Mutating a nanobody against a bacterial ArsR family regulator

The target was a putative ArsR family transcriptional regulator from bacteria.

Target sequence: MPPQPSEPDAADLDLPRVLRALADPVRLDIVRYAHAHPGAPCSTILADVPKSTASHHWRVLREAGLLHQEPAGRQKLNHLRKAEVDTAYPGLLDAVLAGRE

Starting nanobody, numbered sequentially along the chain: QVQLVETGGGLVQPGGSLRLSCTASGFTFSDGPVNWVRQAPGKGLEWLSGINKDGDKKYYADSVKGRFTISRDNAKNTLYLQMNSLQPDDTAVYFCAKALYRRYGGYKVPGPIIWGQGTQVTVSS

Here is the predicted structure of the unmutated complex.
């Protein structure tokens, strides 16, 4: 079996995987936060979360194609892949973000 | 009433300095990180800087690193941004933003984002 890519190409997005990634209150809040703070480092998002728990959430979002993480020294900067997801699934992320503010 | 209020914006010449303040009321300020974000005319939001709850870890976007300094005073519920060496492309509305943290499974995680109204910074000859 080929290994799964850590951040799938936009053409390889998988709706069940995206929906499973969004079906968690913490990951919904991460998505909303990353939208509001483009480029925010991980430590500004999941403060006081144990490392193994935080790593799980980051991995699930990255592997679903929702999040791009850019290395910046010892930090990773977070970008919501909204344009790619909107292209594949119009309106999906807008619904997730609608309760914001 | 849950509120963030930015002050300290204004008109400044290139190379000048400004110090922005952001005062919180109606919620727990000291429970998590706080961020500065700006929006230049006709542009999207740009995250600039963040600081953890205790103030001992500070983060900066490359565009402002070395020129801007974030700090906080939790006793005064206030966040600061010292901005030095300002240039015309720093012209923007500057916002502070903080999640209302909640507990989930024994951990503190972000909840709804509280935004200030913003303060205008204009860098012009």
């Amino acid at each position: 079996m080929p290994p799964q890519p850590s951040e799938p190409d936009a053409a390889d997005l998988d709706l069940p995987r995206v929906l499973r990634a969004l079906a968690d209150p913490v990951r919904l809040d991460i998505v909303r936060y990353a939208h509001a703070h483009p480029g925010a480092p991980c430590s500004t998002i999941l403060a006081d979360v144990p490392k193994s728990t935080a790593s799980h959430h980051w991995r699930v979002l990255r592997e679903a194609g929702l999040l791009h993480q850019e290395p910046a020294g010892r930090q990773k900067l977070n970008h919501l892949r909204k344009a790619e997801v909107d292209t594949a699934y119009p309106g999906l992320l807008d619904a997730v973000l609608a309760g914001r503010e | 009433q849950v509120q963030l209020v930015e002050t300290g914006g204004g008109l400044v010449q290139p190379g000048g300095s400004l110090r922005l303040s952001c005062t919180a009321s109606g919620f727990t300020f000291s429970d998590g990180p706080v961020n500065w974000v700006r929006q230049a005319p006709g542009k999207g939001l740009e995250w600039l800087s963040g600081i953890n709850k205790d103030g001992d870890k500070k983060y900066y976007a490359d565009s402002v690193k070395g020129r801007f300094t974030i700090s906080r005073d939790n006793a005064k519920n206030t966040l600061y941004l010292q901005m030095n060496s300002l240039q015309p492309d720093d012209t923007a509305v500057y916002f502070c933003a903080k999640a209302l943290y909640r507990r989930y499974g024994g951990y503190k995680v972000p909840g709804p984002i509280i935004w200030g109204q913003g303060t205008q910074v204009t860098v012009s000859s």

All structures and binding effects described here were predicted by computation, and none was measured in a laboratory.

The first nanobody mutant, Y107->E, had lower predicted affinity than the starting design. In the binder's CDR3 loop, Y107 had rested against target P50. With glutamate there, the complex could not be modelled with confidence. Aromatic rings pair well with proline, and a charged carboxylate was probably a poor substitute. The starting design remained the template, meaning the best design so far and the basis of the next mutant.

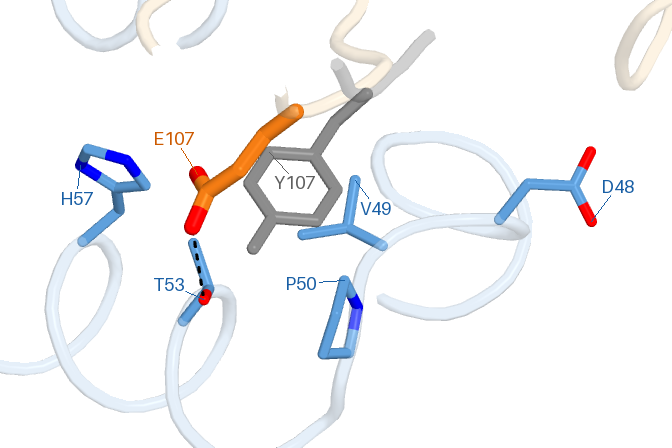
Y107->E near target D48, V49, P50 and T53, with the old side chain in gray, the new one in orange and target residues in blue. In every panel, a dashed line is a polar contact in that particular model; some don't hold up in repeat predictions, and the text doesn't count them.

In silico, the affinity of P33->V + V109->T improved greatly over the template. In CDR3, T109 kept valine's contact with target V26 and added a hydrogen bond to target D29. In CDR1, V33 still touched target T44 but lost proline's contact with A47. Elsewhere, binder K108 gained a contact with target D48, while binder Y59 lost its hydrogen bond to target S43, and binder A97 and A99 lost touch with target H37 and Y33, respectively.

Threonine offers a hydroxyl on a valine-like frame, which plausibly suited a spot between a hydrophobic residue and an acid. Neither mutation was tried alone, however, so the credit belonged to the pair. Both went into the template.

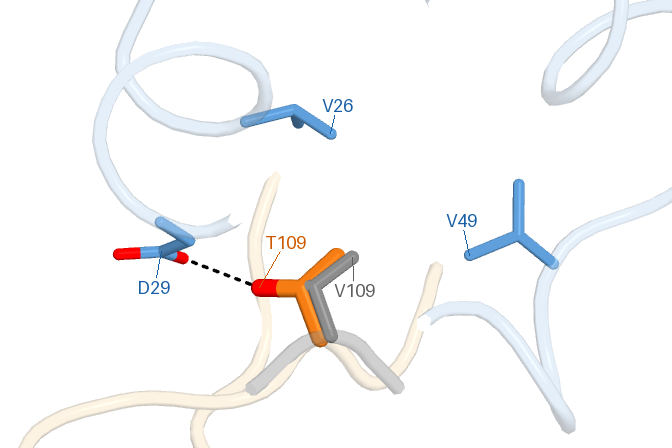
V109->T beside target V26, D29 and V49.

In terms of predicted binding, Y107->W + P112->N was neither a gain nor a loss. W107 kept the contact with target P50, though not the one tyrosine made with T53 in this template. P112 had leaned on target E101, whereas N112 only grazed target R100. Binder R102 also gained a hydrogen bond to the backbone of target P25. Another aromatic ring seemed acceptable at 107, but neither mutation was kept.

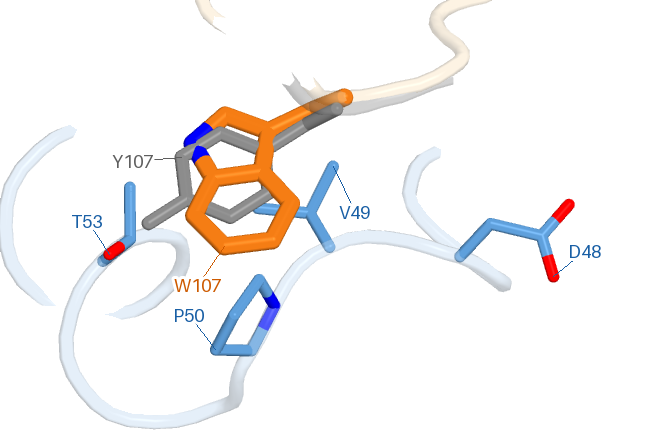
Y107->W with target D48, V49, P50 and T53.

Relative to the template, P112->R made the nanobody a better predicted binder. The proline's contact with target E101 disappeared, and arginine found no lasting partner, although binder N35 gained a hydrogen bond to target H37. The contacts at 112 did not explain the gain, which may have come indirectly from a change in how the loop sat. This mutant became the template.

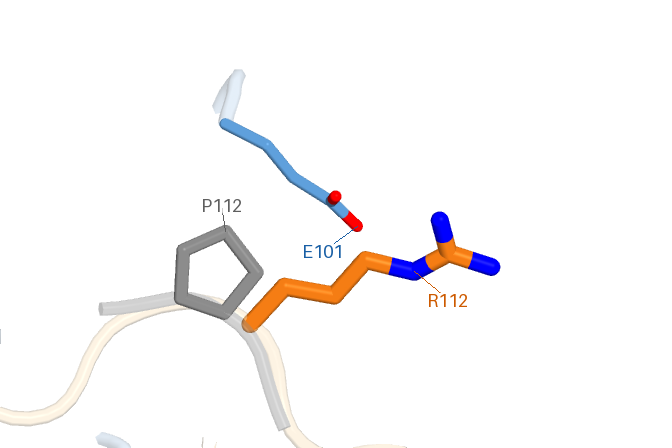
P112->R shown with target E101.

The R102->W mutation badly hurt predicted binding. Binder R102 had formed a salt bridge with target D29, despite lying near the positive charge of target R32. Tryptophan hydrogen-bonded to D29 and lay against target D29 and R100, and binder V37 picked up a contact with target H37. These additions apparently could not make up for the lost charge pairing, and arginine stayed.

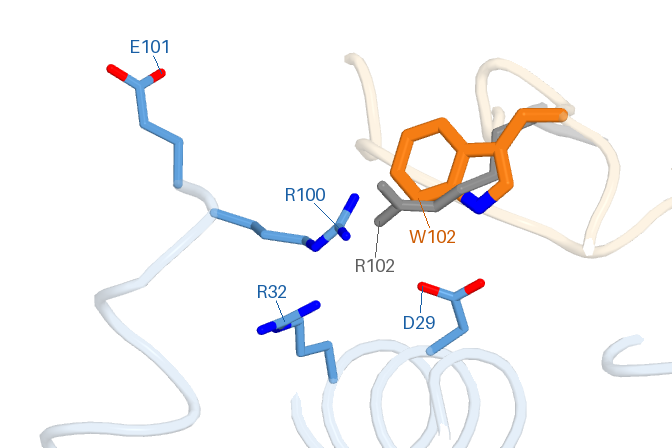
R102->W among target D29, R32, R100 and E101.

Predicted affinity for Y107->S + K108->F was severely compromised. In the template, Y107 covered target P50 and K108 formed a salt bridge with target D48. The mutant had no reliable binding pose. It gave up both a ring and a complementary charge along one target loop, and either loss could have been responsible.

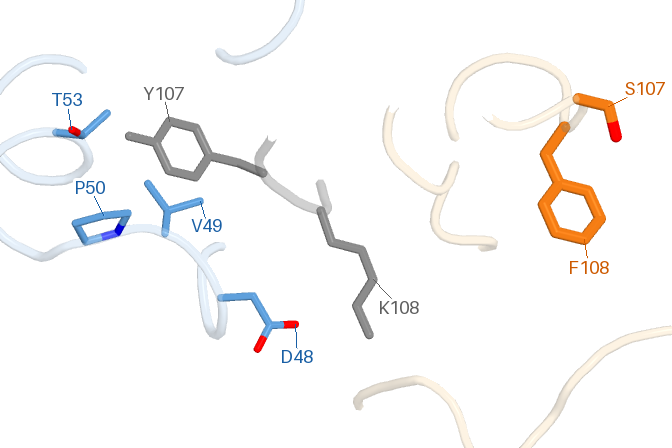
Y107->S + K108->F laid onto the template's pose, near target D48, V49, P50 and T53.

The I113->L mutant had a computed affinity similar to the template's. Leucine sat against target Y33 and H37, just as isoleucine had. Target H37 also gained a contact with binder V37 and lost its hydrogen bond with binder N35. The two target rings seemed to accept either hydrophobic shape, and the template kept isoleucine.

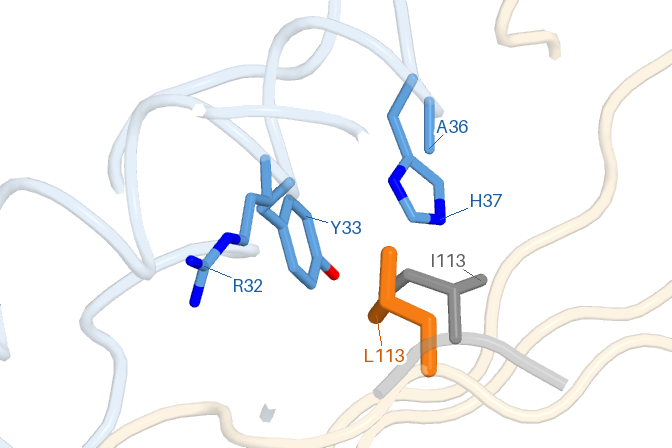
I113->L beside target R32, Y33, A36 and H37.

In silico, the affinity of Y59->N + Y107->T declined sharply. Y59, in CDR2, had spread across target P41, S43 and T44, while Y107 met target P50. With both rings replaced by small polar groups, the nanobody could not be placed confidently. Lost packing surface was a likely cause, though the share of each mutation was unknown.

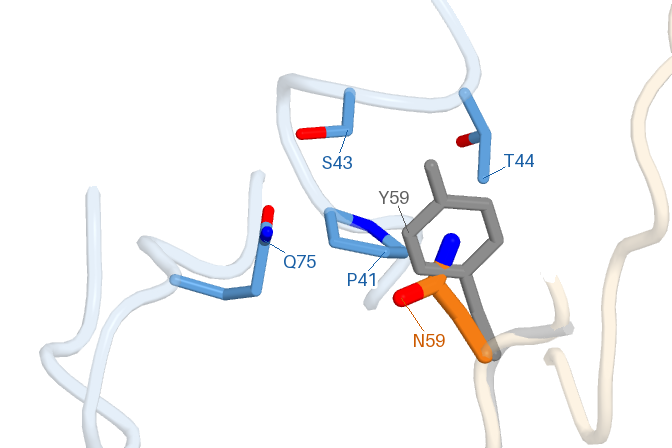
Y59->N laid onto the template's pose, with target P41, S43, T44 and Q75.

For modelled binding, R102->Y + Y104->V was a large step backward. The pair removed the charge that matched target D29 and shrank the side chain lying on target P25 and V26. No trustworthy complex emerged, so there were no new contacts to inspect, and this mutant alone could not separate the two effects.

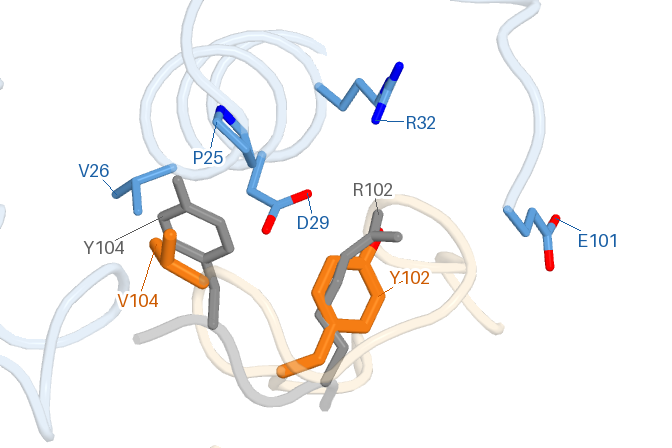
R102->Y + Y104->V laid onto the template's pose, near target P25, V26, D29 and R32.

Compared with the template, T109->I + R112->L gave a roughly equivalent predicted binder. I109 still touched target V26 but lost threonine's packing and hydrogen bond with target D29. L112, like arginine, had no stable contact. Unless the mutations offset each other, neither that hydrogen bond nor the charge at 112 was essential. The template was unchanged.

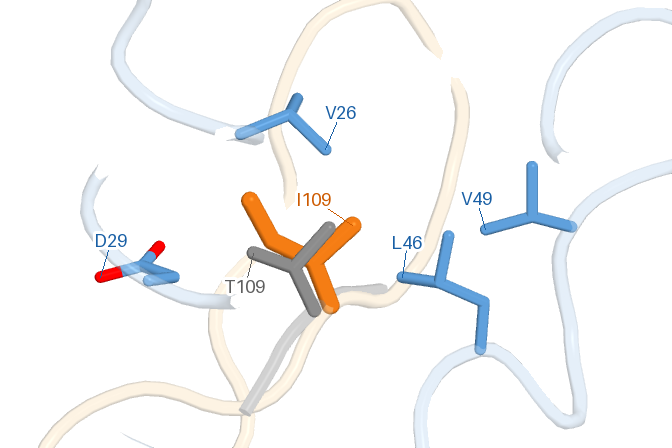
T109->I with target V26, D29, L46 and V49.

The Y59->W mutation was about neutral for predicted binding. Tryptophan covered the same target residues, P41, S43 and T44, and added a hydrogen bond to S43, while binder A97 regained its contact with target H37. The patch appeared to accommodate either broad ring, but the extra contacts brought no clear benefit, and tyrosine was retained.

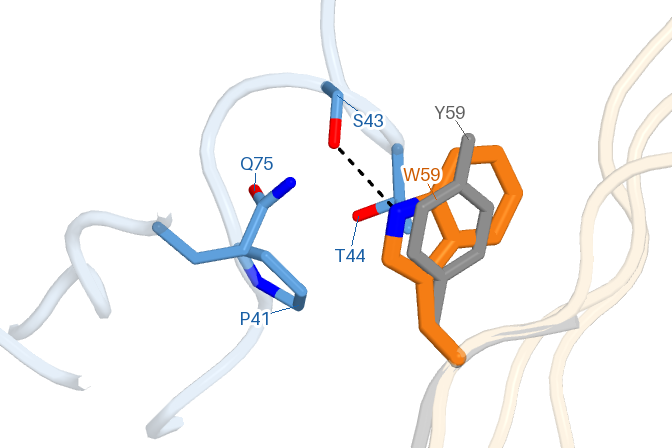
Y59->W beside target P41, S43, T44 and Q75.

Computed affinity for T109->K + P110->Y was heavily compromised. T109 had contacted target V26 and D29, and P110 had rested on target Y33. The mutant yielded no dependable pose. Two much larger side chains may have crowded this stretch of CDR3 against the target helix, and replacing proline also removed a backbone restraint.

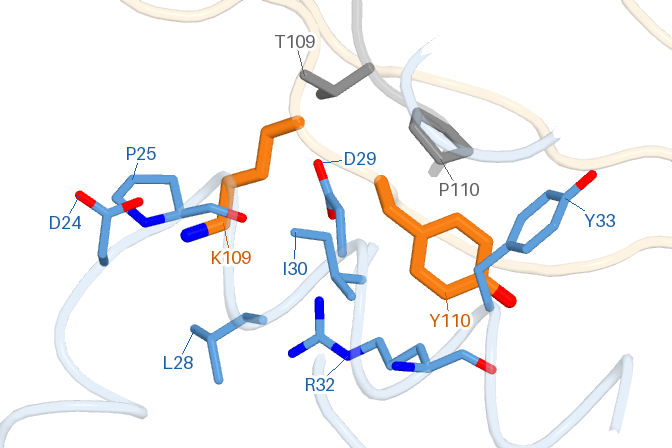
T109->K + P110->Y laid onto the template's pose, near target P25, D29, I30, R32 and Y33.

On its own, R102->Y had far lower predicted affinity than the template. Tyrosine could not reproduce the salt bridge to target D29, and no convincing complex was found. This mutation was therefore enough to account for the earlier loss with Y104->V, leaving the valine's effect unknown. Both aromatic replacements at 102 had fared poorly, suggesting a need for arginine's charge or flexible reach.

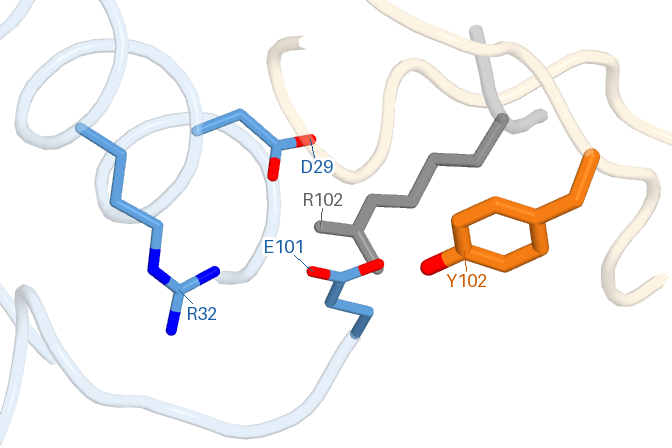
R102->Y laid onto the template's pose, with target D29, R32 and E101.

In silico, the affinity of Y104->L was on par with the template. Leucine preserved tyrosine's contacts with target P25 and V26. Both are nonpolar, so a sizeable hydrocarbon side chain could apparently cover them without a ring or hydroxyl. The mutation was not carried forward.

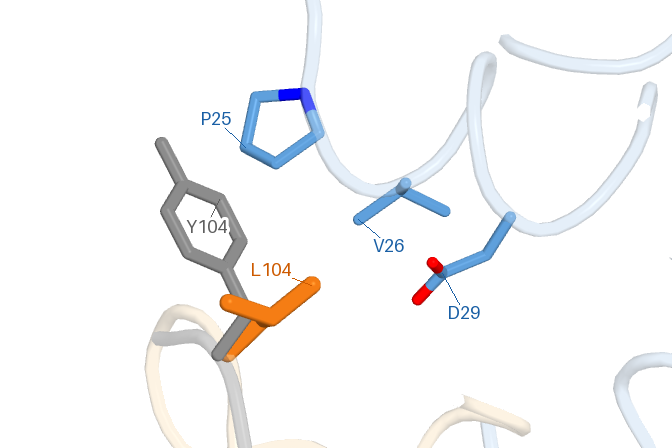
Y104->L next to target P25, V26 and D29.

In terms of predicted binding, Y104->S + P110->K was a major setback. The original residues had touched target P25 and V26, and target Y33, respectively, whereas the mutant's placement was uncertain. Serine may have been too small to cover its patch, or lysine too long and charged for proline's place. Neither was tested alone.

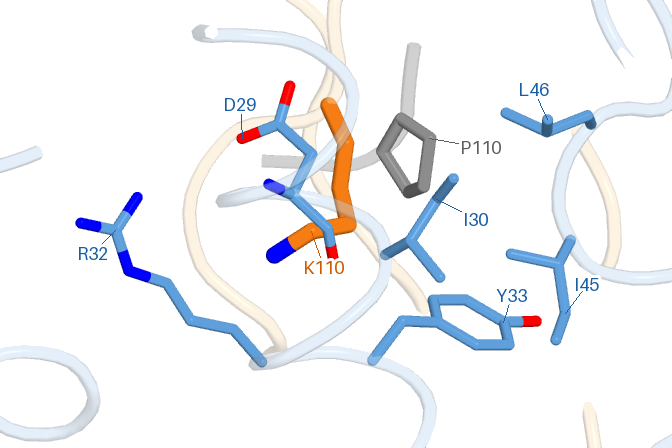
P110->K laid onto the template's pose, among target D29, I30, Y33, I45 and L46.

Relative to the template, T109->M made the nanobody a poorer predicted binder. Methionine kept the contact with target V26 and reached target L46, but lost the packing and hydrogen bond with target D29. Isoleucine had lost those too, without an evident penalty in its double mutant. Shape was thus a plausible explanation: threonine and isoleucine are compact and branch next to the backbone, while methionine is long and flexible.

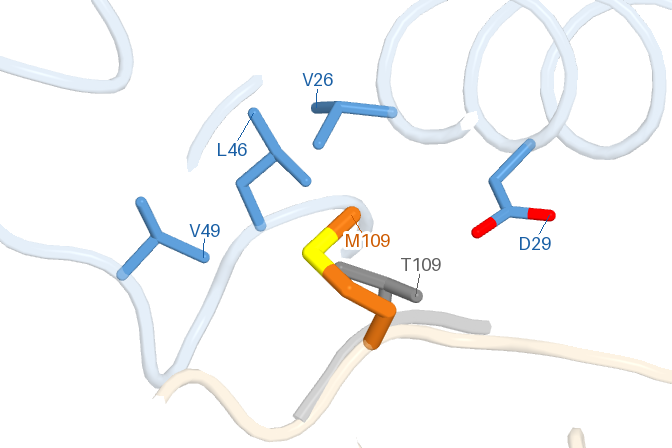
T109->M with target V26, D29, L46 and V49.

The single mutation T109->K greatly hurt modelled binding. Threonine's contacts with target V26 and D29 gave way to a complex too uncertain to interpret. A lysine near an aspartate might look attractive, but the result fitted a preference for compact side chains here. It also showed that the earlier T109->K + P110->Y loss could not be pinned on the tyrosine.

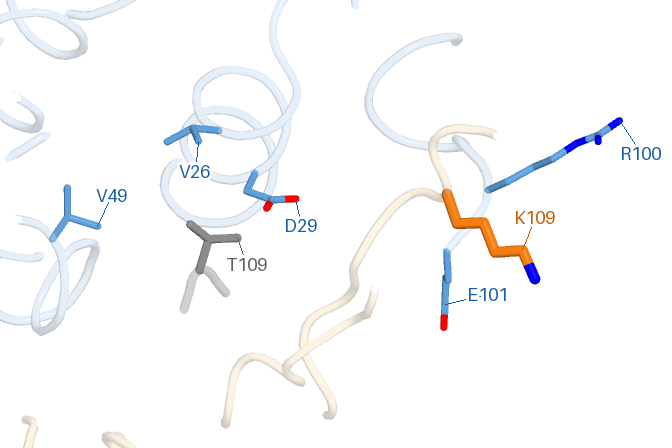
T109->K laid onto the template's pose, near target V26, D29 and V49.

Predicted affinity for Y104->H was essentially unaltered. Histidine maintained the contacts with target P25 and V26 and hydrogen-bonded to target D29. Binder Y107 also gained contacts with target V49 and T53, including a hydrogen bond to T53. The additions gave no clear advantage, perhaps because polar groups must give up bonds to water to pair with each other. Tyrosine stayed.

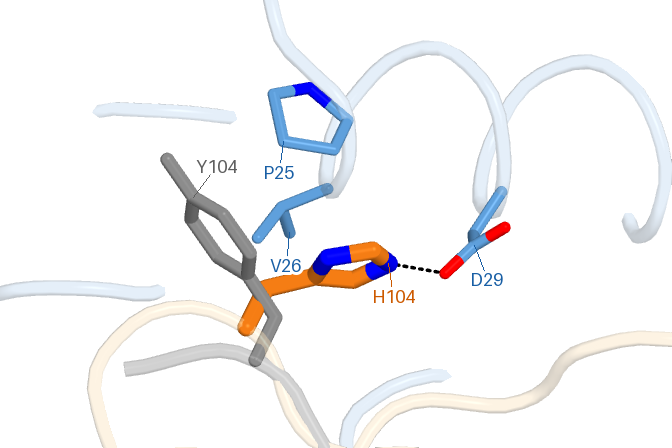
Y104->H beside target P25, V26 and D29.

In silico, the affinity of P110->I fell far below the template's. Isoleucine touched more of the target than proline had, adding D29 and I45 to Y33, and binder A99 also met target Y33. However, neighboring binder T109 lost its contact with target V26 and its hydrogen bond to D29. Proline's value probably lay in shaping the loop so that adjacent residues sat well.

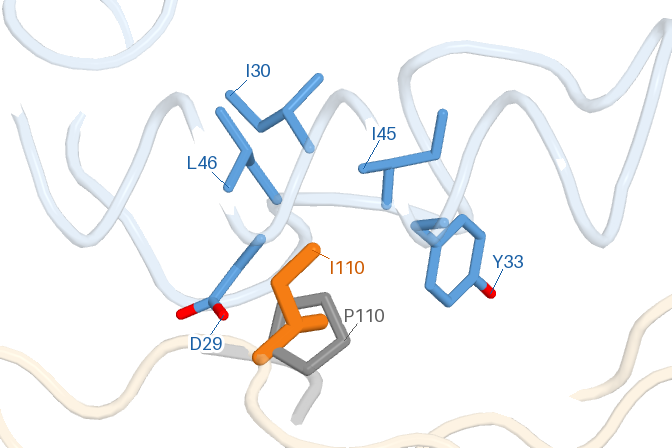
P110->I among target D29, I30, Y33, I45 and L46.

The best design overall carried P33->V + V109->T + P112->R. It had a confidently modelled interface and was predicted to bind far better than the starting nanobody.

Final sequence: QVQLVETGGGLVQPGGSLRLSCTASGFTFSDGVVNWVRQAPGKGLEWLSGINKDGDKKYYADSVKGRFTISRDNAKNTLYLQMNSLQPDDTAVYFCAKALYRRYGGYKTPGRIIWGQGTQVTVSS

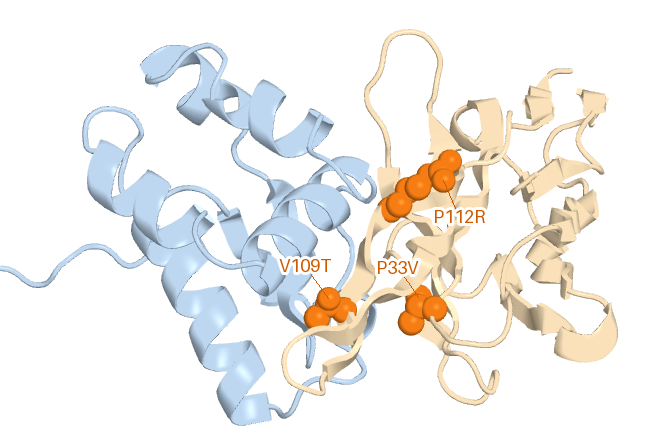
The whole final complex, with the target in pale blue, the binder in pale orange and the side chains of P33->V + V109->T + P112->R as orange spheres.

The predictions favored a binder whose CDR3 matched the target's acids and fitted closely along the helix running through target V26, D29 and Y33. That meant arginine at 102 for target D29, a compact branched residue at 109 beside target V26, and proline at 110 against target Y33. Threonine at 109, together with valine at 33, gave the largest gain, and arginine at 112 helped without a steady contact. On the nearby target loop, the favored arrangement was an aromatic ring at 107 over P50 and probably lysine at 108 for D48, although 108 was never changed alone.

Other binder positions were more forgiving: tyrosine or tryptophan served at 59, tyrosine, leucine or histidine at 104, and isoleucine or leucine at 113. Binder N35 and framework residues L45, W47 and W115 lined the target from A36 to P41, but were never varied. The predictions argued against aromatic replacements at 102, long flexible side chains at 109, replacing the proline at 110 and giving up the ring at 107. Extra contacts alone were a poor guide to predicted affinity, which seemed to depend more on preserving charge pairing and loop shape.